# Designing a minibinder for a T9SS type A sorting domain-containing protein

An asparagine on a strand, just after a tryptophan, marks the middle of this binding site. The target is a T9SS type A sorting domain-containing protein from a Saprospiraceae bacterium, possibly just one domain of it. Every structure here is modeled, so each effect on binding is a prediction rather than a measurement.

Target sequence: MDIPVFIDKKANLVGYQFTLKYDPSRLEFEGVEAGLSNVNLDNLGLSRSNDGYISFSWNSNKNIEFTESEAIFTLKFSALSQGQVSNVLQLNSIITSALAFSTEAEDMDISLGFRNSKGVIESNSGLILYQNQPNPFSDFTTIGFELSQAAPATLTIYDLNSKVLFKSDLKAVKGYNSIEIANAQLGVTGVLFYQIDAAGFTATKRMIVIK

Starting binder: VTADDLHDAIELLRRLIFDDDASDDDFDDVYDYAMDLLDAADDDDDDDDPRYRFFKAMFALFLRVRRRRRRR

Folding the sequences together gives this model.
Amino acid sequence: MDIPVFIDKKANLVGYQFTLKYDPSRLEFEGVEAGLSNVNLDNLGLSRSNDGYISFSWNSNKNIEFTESEAIFTLKFSALSQGQVSNVLQLNSIITSALAFSTEAEDMDISLGFRNSKGVIESNSGLILYQNQPNPFSDFTTIGFELSQAAPATLTIYDLNSKVLFKSDLKAVKGYNSIEIANAQLGVTGVLFYQIDAAGFTATKRMIVIK
Amino acid sequence: VTADDLHDAIELLRRLIFDDDASDDDFDDVYDYAMDLLDAADDDDDDDDPRYRFFKAMFALFLRVRRRRRRR
């Protein structure tokens, strides 16, 4: 299974870095193929691949022109179960911050693109759900998420028995969104799950409420 | 400080960051190299250079990894 990675707008880059998170029970990492950047296994940190984390860092002593229509590299995975790849892959900054370094004045974002059976390029996810901060929390926490487009979003918080404790609808914007949750709104302690549904995507994470 | 110097420094930092088996002595040697490079670049308006910004980002990550390994 080949998964091309794309920049989201034209740029002249000298380097980029990010963390790839995947579900190692659903996908097995097989390697990387160079694209506009000449990345190879030496550009990857694989020590946490059993936990589903791969770090990427690539740099050049030349300025490289990147376009949205050509992959910067291609990830090679074997699927261990059925499902949409975009549901099991995300970019984040956990190990290596997700940044691109350009000759323009501003650093740039990196997005994953997926080719479907028609060869149409899609971003890897329309939704990125972040771990709540603080976690664990006693008074309040902030839940952050990112969307590739503005859309209605629903936050659902539930316990281990799937009992819904909190549900809220909001008009989410393109880019970063956040929601503050107070302990008083939940009325329980222990392990809870929070879920965002937006733009046809769903993501879920765990949080811990303490007294 | 040249583009090749920064490129080489980023690669050296990356190699150590991604190497679980690197020793504290390896980290100390690379730390000294990176600090010498920072000192050499201090007065040249290198902050506008994207390779220098990348080098600093990698050095920050290197320092975090080095701190974590010393706690083991």

The 72-residue binder faces the target with helices 1 and 3. That central target asparagine is N59. Each trial makes replacements in the template, the best design so far.

## Trial 1: H7->L + R14->S

What do leucine and serine do in helix 1?

Prediction: The pair is computed to be highly unfavorable, with no reliable bound model. In the template, binder H7 lies against target N59, S60 and N61, while binder R14 hydrogen-bonds to target N59 and the S57 backbone. Either loss could be responsible.

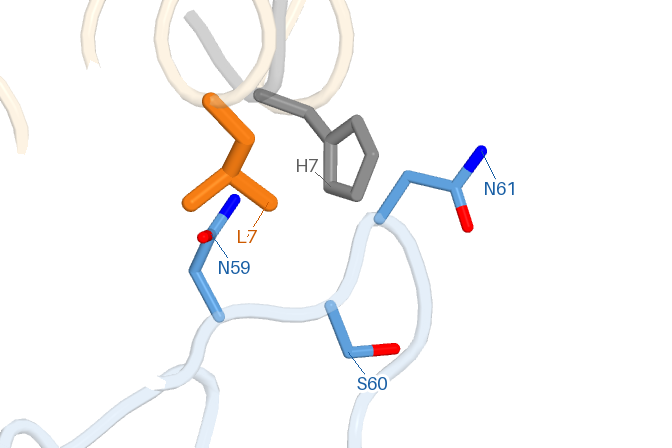
H7->L beside target N59, S60 and N61, with the old side chain gray, the new one orange and target residues blue. In every panel, a dashed line is a polar contact in that particular model; the text follows the consensus of the predictions, so the two can differ.

## Trial 2: R51->Q

How does glutamine compare with arginine in helix 3?

Prediction: It is predicted to impair binding, leaving the placement uncertain. Binder R51 hydrogen-bonds to target N63 and the backbone of S60, N61 and K62. Shorter, neutral glutamine may not reproduce that network.

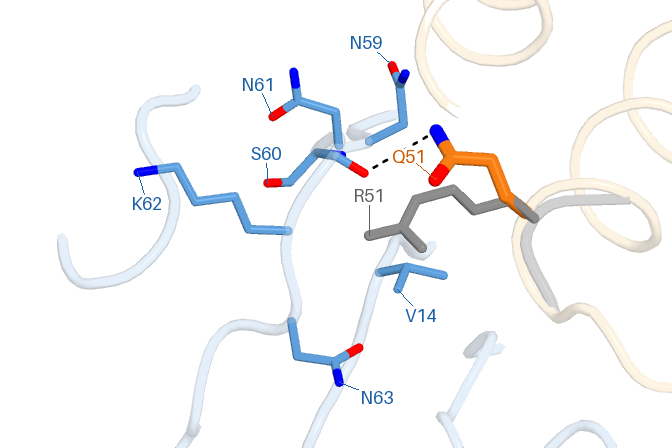
R51->Q with target V14 and N59 through N63.

## Trial 3: R64->P

What follows from proline late in helix 3?

Prediction: The replacement is computed to be unfavorable, and no dependable complex emerges. Binder R64 has no consistent target contact, so proline may act by distorting the helix.

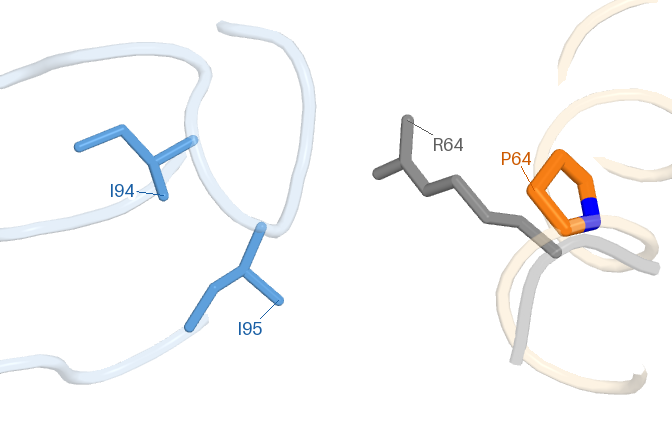
R64->P with target I94 and I95.

## Trial 4: H7->T

What happens with threonine at position 7?

Prediction: Computed binding is essentially unchanged, and the template stays. Binder T7 touches only target N61, and the binder's hydrogen bonds from position 7 to target N59, D4 to target N61 and R51 to target K62 disappear. Histidine's wider contacts appear dispensable here.

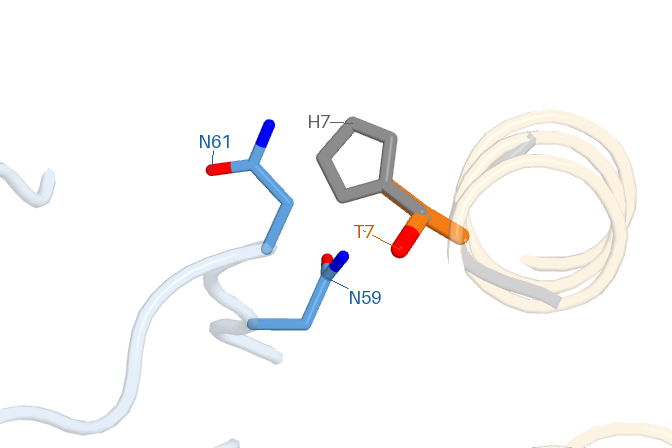
H7->T with target N59 and N61.

## Trial 5: H7->F + R64->W

How do two large aromatic side chains fare?

Prediction: They are predicted to impair binding severely, with no trustworthy pose. Phenylalanine may suit the polar target stretch from N59 to N61 less well than histidine or threonine, but tryptophan at binder position 64 could also contribute.

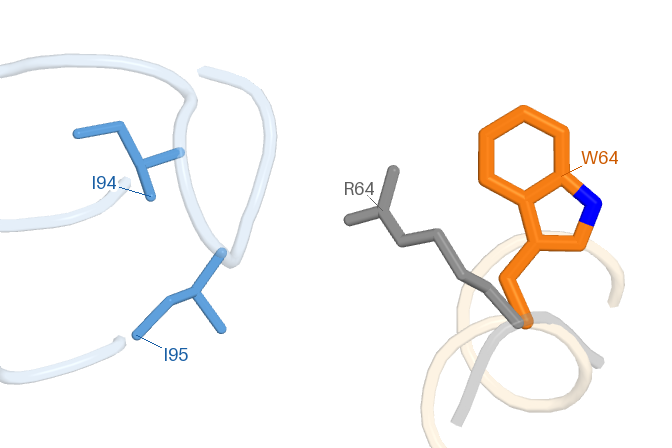
R64->W with target I94 and I95.

## Trial 6: D20->M + R51->S

What comes of replacing two charged residues?

Prediction: The pair is computed to be about neutral and is not kept. Binder M20 rests against target S47, where aspartate made a hydrogen bond. Binder S51 only grazes target V14. Arginine's network is therefore not always required, and the contacts do not explain why this pair fares better than glutamine.

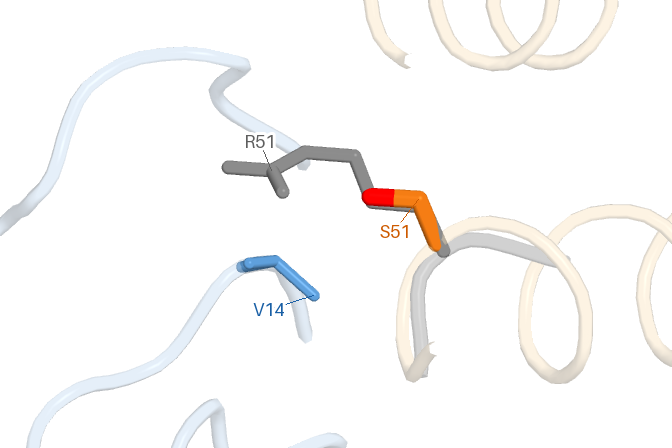
R51->S with target V14.

## Trial 7: L61->Q

What does a polar side chain do at binder position 61?

Prediction: It is predicted to improve binding and enters the template. Leucine only brushes target I95 and T96, whereas glutamine hydrogen-bonds to T96 and the I95 backbone. An amide seems to suit this loop's polar groups, even though binder R51 loses its bond to target K62.

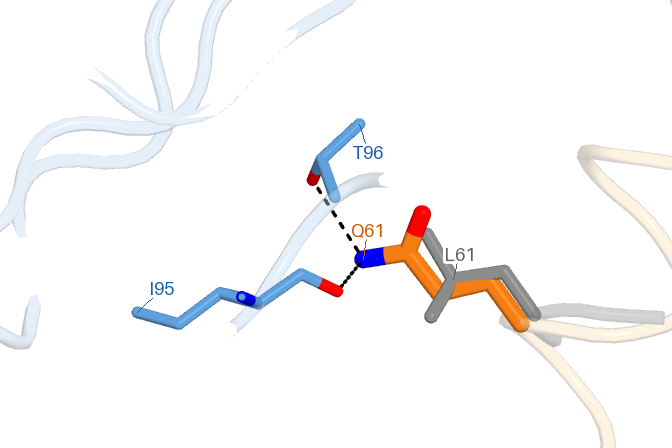
L61->Q with target I95 and T96.

## Trial 8: E11->T + D46->A

What is the effect of removing two acidic side chains?

Prediction: The pair is computed to be favorable, and both are carried forward. Binder T11 hydrogen-bonds to target N59, which glutamate hardly reaches. Binder R14 shifts a backbone partner from target S57 to D42, and binder R51 regains target K62. Binder position 46 makes no lasting contact either way, but neither replacement is isolated.

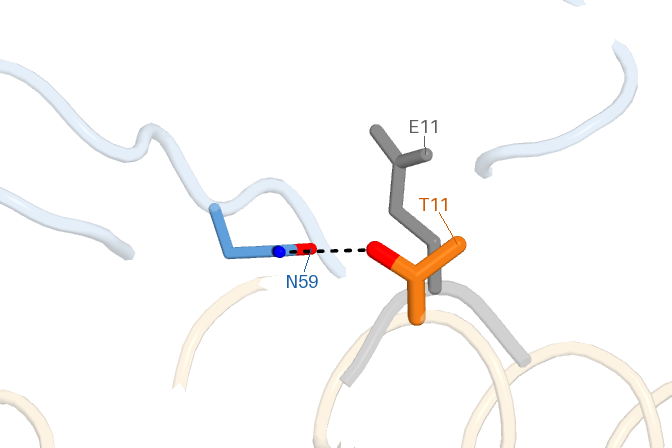
E11->T with target N59.

## Trial 9: F18->D + R51->E

What about adding two acidic side chains?

Prediction: A large impairment of binding is predicted, with no reliable placement. Binder F18 covers target N43, L44, G45, S55 and S57, an uncharged patch that probably suits a ring better than a carboxylate. Glutamate at binder position 51 also cannot donate arginine's hydrogen bonds.

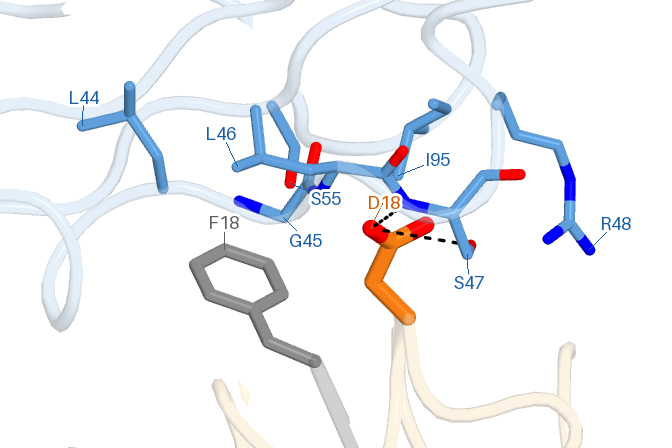
F18->D with target L44 through R48, S55 and I95.

## Trial 10: H7->E + F18->V

How do glutamate and valine behave in helix 1?

Prediction: Together they are computed to be very unfavorable, and the pose is uncertain. Valine is hydrophobic but may cover too little of binder F18's patch. Glutamate also displaces binder H7, which now hydrogen-bonds to target N59 and N61.

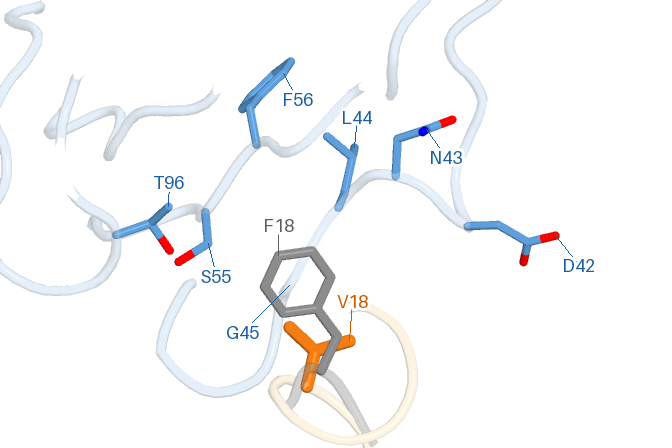
F18->V with target D42 through G45, S55, F56 and T96.

## Trial 11: R14->S + D20->Y

What do serine and tyrosine bring to these positions?

Prediction: They are predicted to impair binding sharply. Binder S14 scarcely reaches target S57 and lacks arginine's bonds to target D42 and N59. Binder Y20 skims target S47, and binder H7 loses contacts. Both trials with R14->S fare poorly, which implicates it without isolating it.

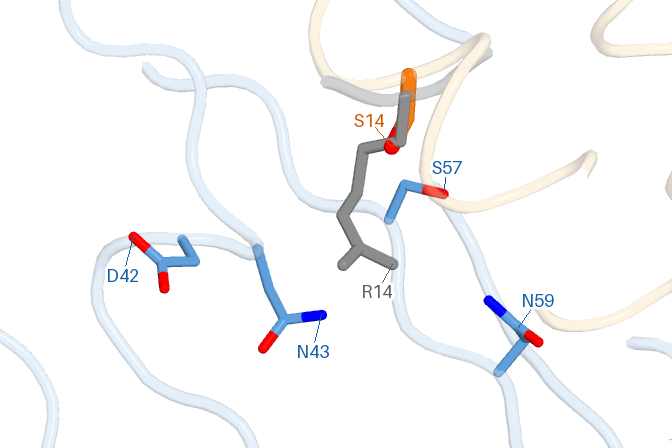
R14->S with target D42, N43, S57 and N59.

## Trial 12: A57->V + M58->K

What changes with valine and lysine side by side in helix 3?

Prediction: This pair is predicted to improve binding and joins the template. Both old residues touch the target only lightly. Binder V57 now nestles against hydrophobic target L99 and F101, while binder K58 hydrogen-bonds to target Q17 and S57. Each matches its surroundings, so either or both may help.

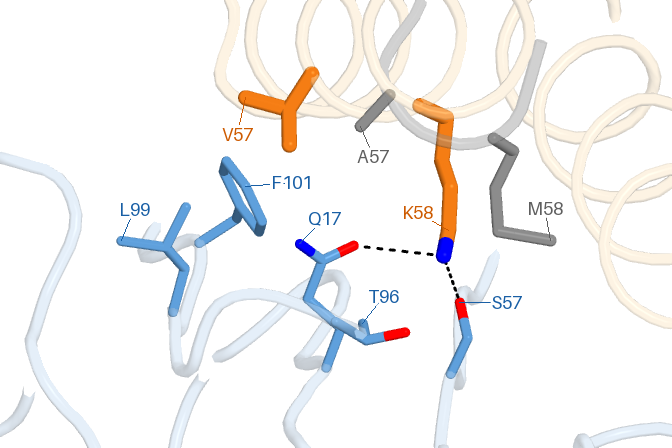
A57->V + M58->K with target Q17, S57, T96, L99 and F101.

## Trial 13: D47->I + R51->Q

How does glutamine at 51 fare alongside a loop replacement?

Prediction: The combination is computed to be strongly unfavorable, with no credible bound model. Binder R51's bonds to the target S60 and N61 backbone are again at stake. Binder D47 has no persistent target contact, though isoleucine might alter its loop.

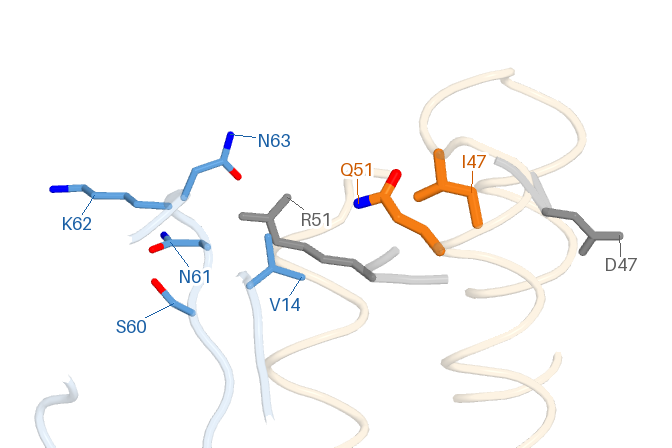
D47->I + R51->Q with target V14 and S60 through N63.

## Trial 14: D36->A + R71->A

What do alanines do in helices 2 and 3?

Prediction: Computed binding hardly moves, and the template stands. Neither binder position engages the target consistently, before or after.

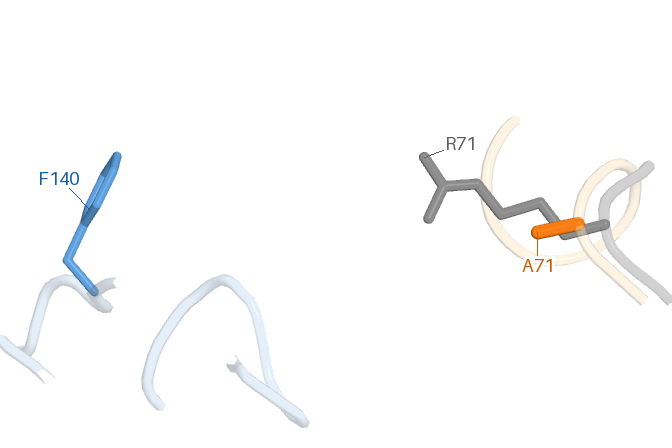
R71->A with target F140.

## Trial 15: I10->L + F18->I

What results from exchanging one hydrophobic side chain for another, twice?

Prediction: These replacements are predicted to impair binding greatly, and the complex is poorly defined. Binder I10 sits against target N59, where leucine may fit differently. Isoleucine lacks binder F18's flat ring, suggesting that hydrophobicity alone may not suffice there.

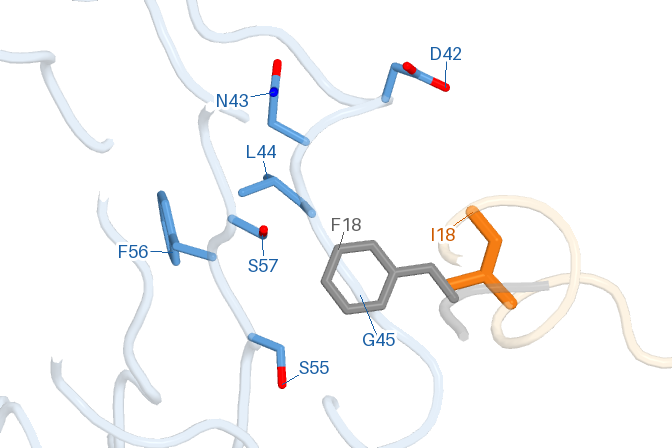
F18->I with target D42 through G45 and S55 through S57.

## Trial 16: R15->L + P50->Y

What follows from leucine in helix 1 and tyrosine in helix 3?

Prediction: The pair is computed to be highly unfavorable, without a dependable pose. Leucine cannot keep binder R15's salt bridge to target D42. Tyrosine may not reproduce binder P50's fit against target V14, F101, S102 and T103.

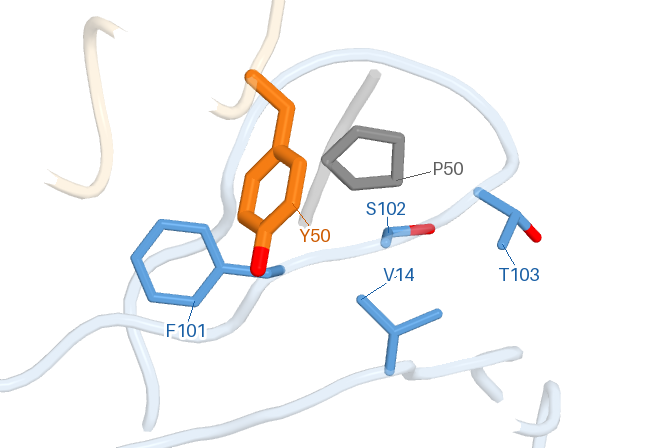
P50->Y with target V14, F101, S102 and T103.

## Trial 17: P50->A

How does alanine compare with proline?

Prediction: This single replacement is predicted to impair binding severely. Binder A50 holds no steady contact, and binder R14 loses its hydrogen bond to target N59. Proline's ring probably provides both a snug fit and a restrained start to helix 3.

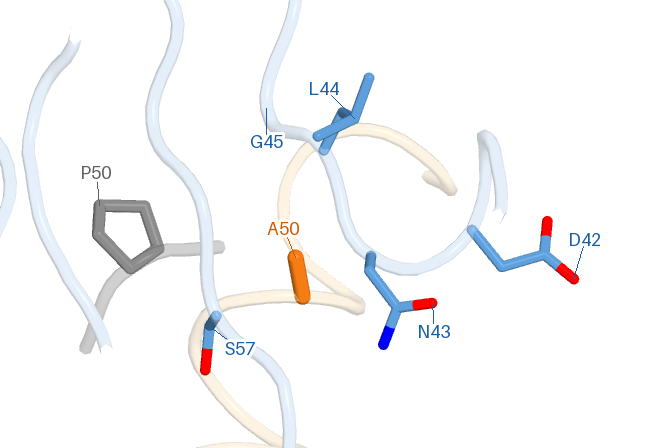
P50->A with target D42 through G45 and S57.

## The resulting design

The best design overall is the template from trial 12, carrying E11->T + D46->A + A57->V + M58->K + L61->Q. It is predicted to bind far better than the start, with a confidently modeled interface.

Final binder: VTADDLHDAITLLRRLIFDDDASDDDFDDVYDYAMDLLDAADDDDADDDPRYRFFKVKFAQFLRVRRRRRRR

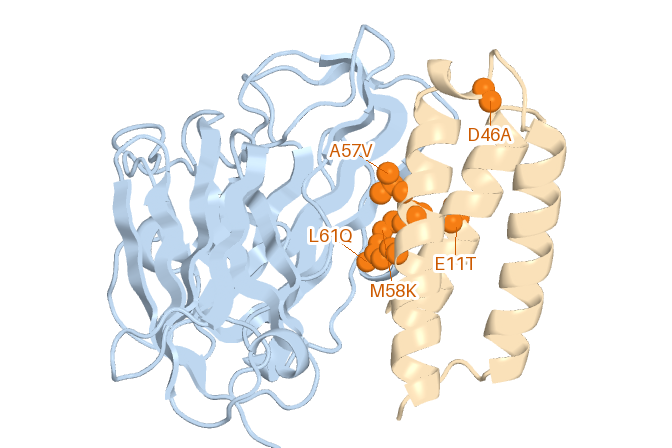
The final complex, with the target pale blue, the binder pale orange and side chains that differ from the start as orange spheres.

## What this target wants

In helix 1, the predictions favor polar partners for target N59, supplied by binder H7, T11 and R14, with I10 alongside. Threonine is also tolerated at 7. They favor binder R14 and R15 near target D42, and the ring of binder F18 over the patch around target G45, although positions 14, 15 and 18 change only in pairs.

In helix 3, they favor proline at 50 and hydrogen bonding by glutamine at 61 to target T96. Hydrophobic binder V57 against target L99 and F101 is favored together with binder K58 bonding to target Q17 and S57. Binder F54 also meets target F101, and binder R53 forms a salt bridge with target D107, but neither is varied.

The predictions argue against alanine at 50, proline at 64 and glutamine in place of binder R51, although serine at 51 is tolerated alongside D20->M. Less conclusively, they disfavor shortening binder R14 or removing the ring at 18.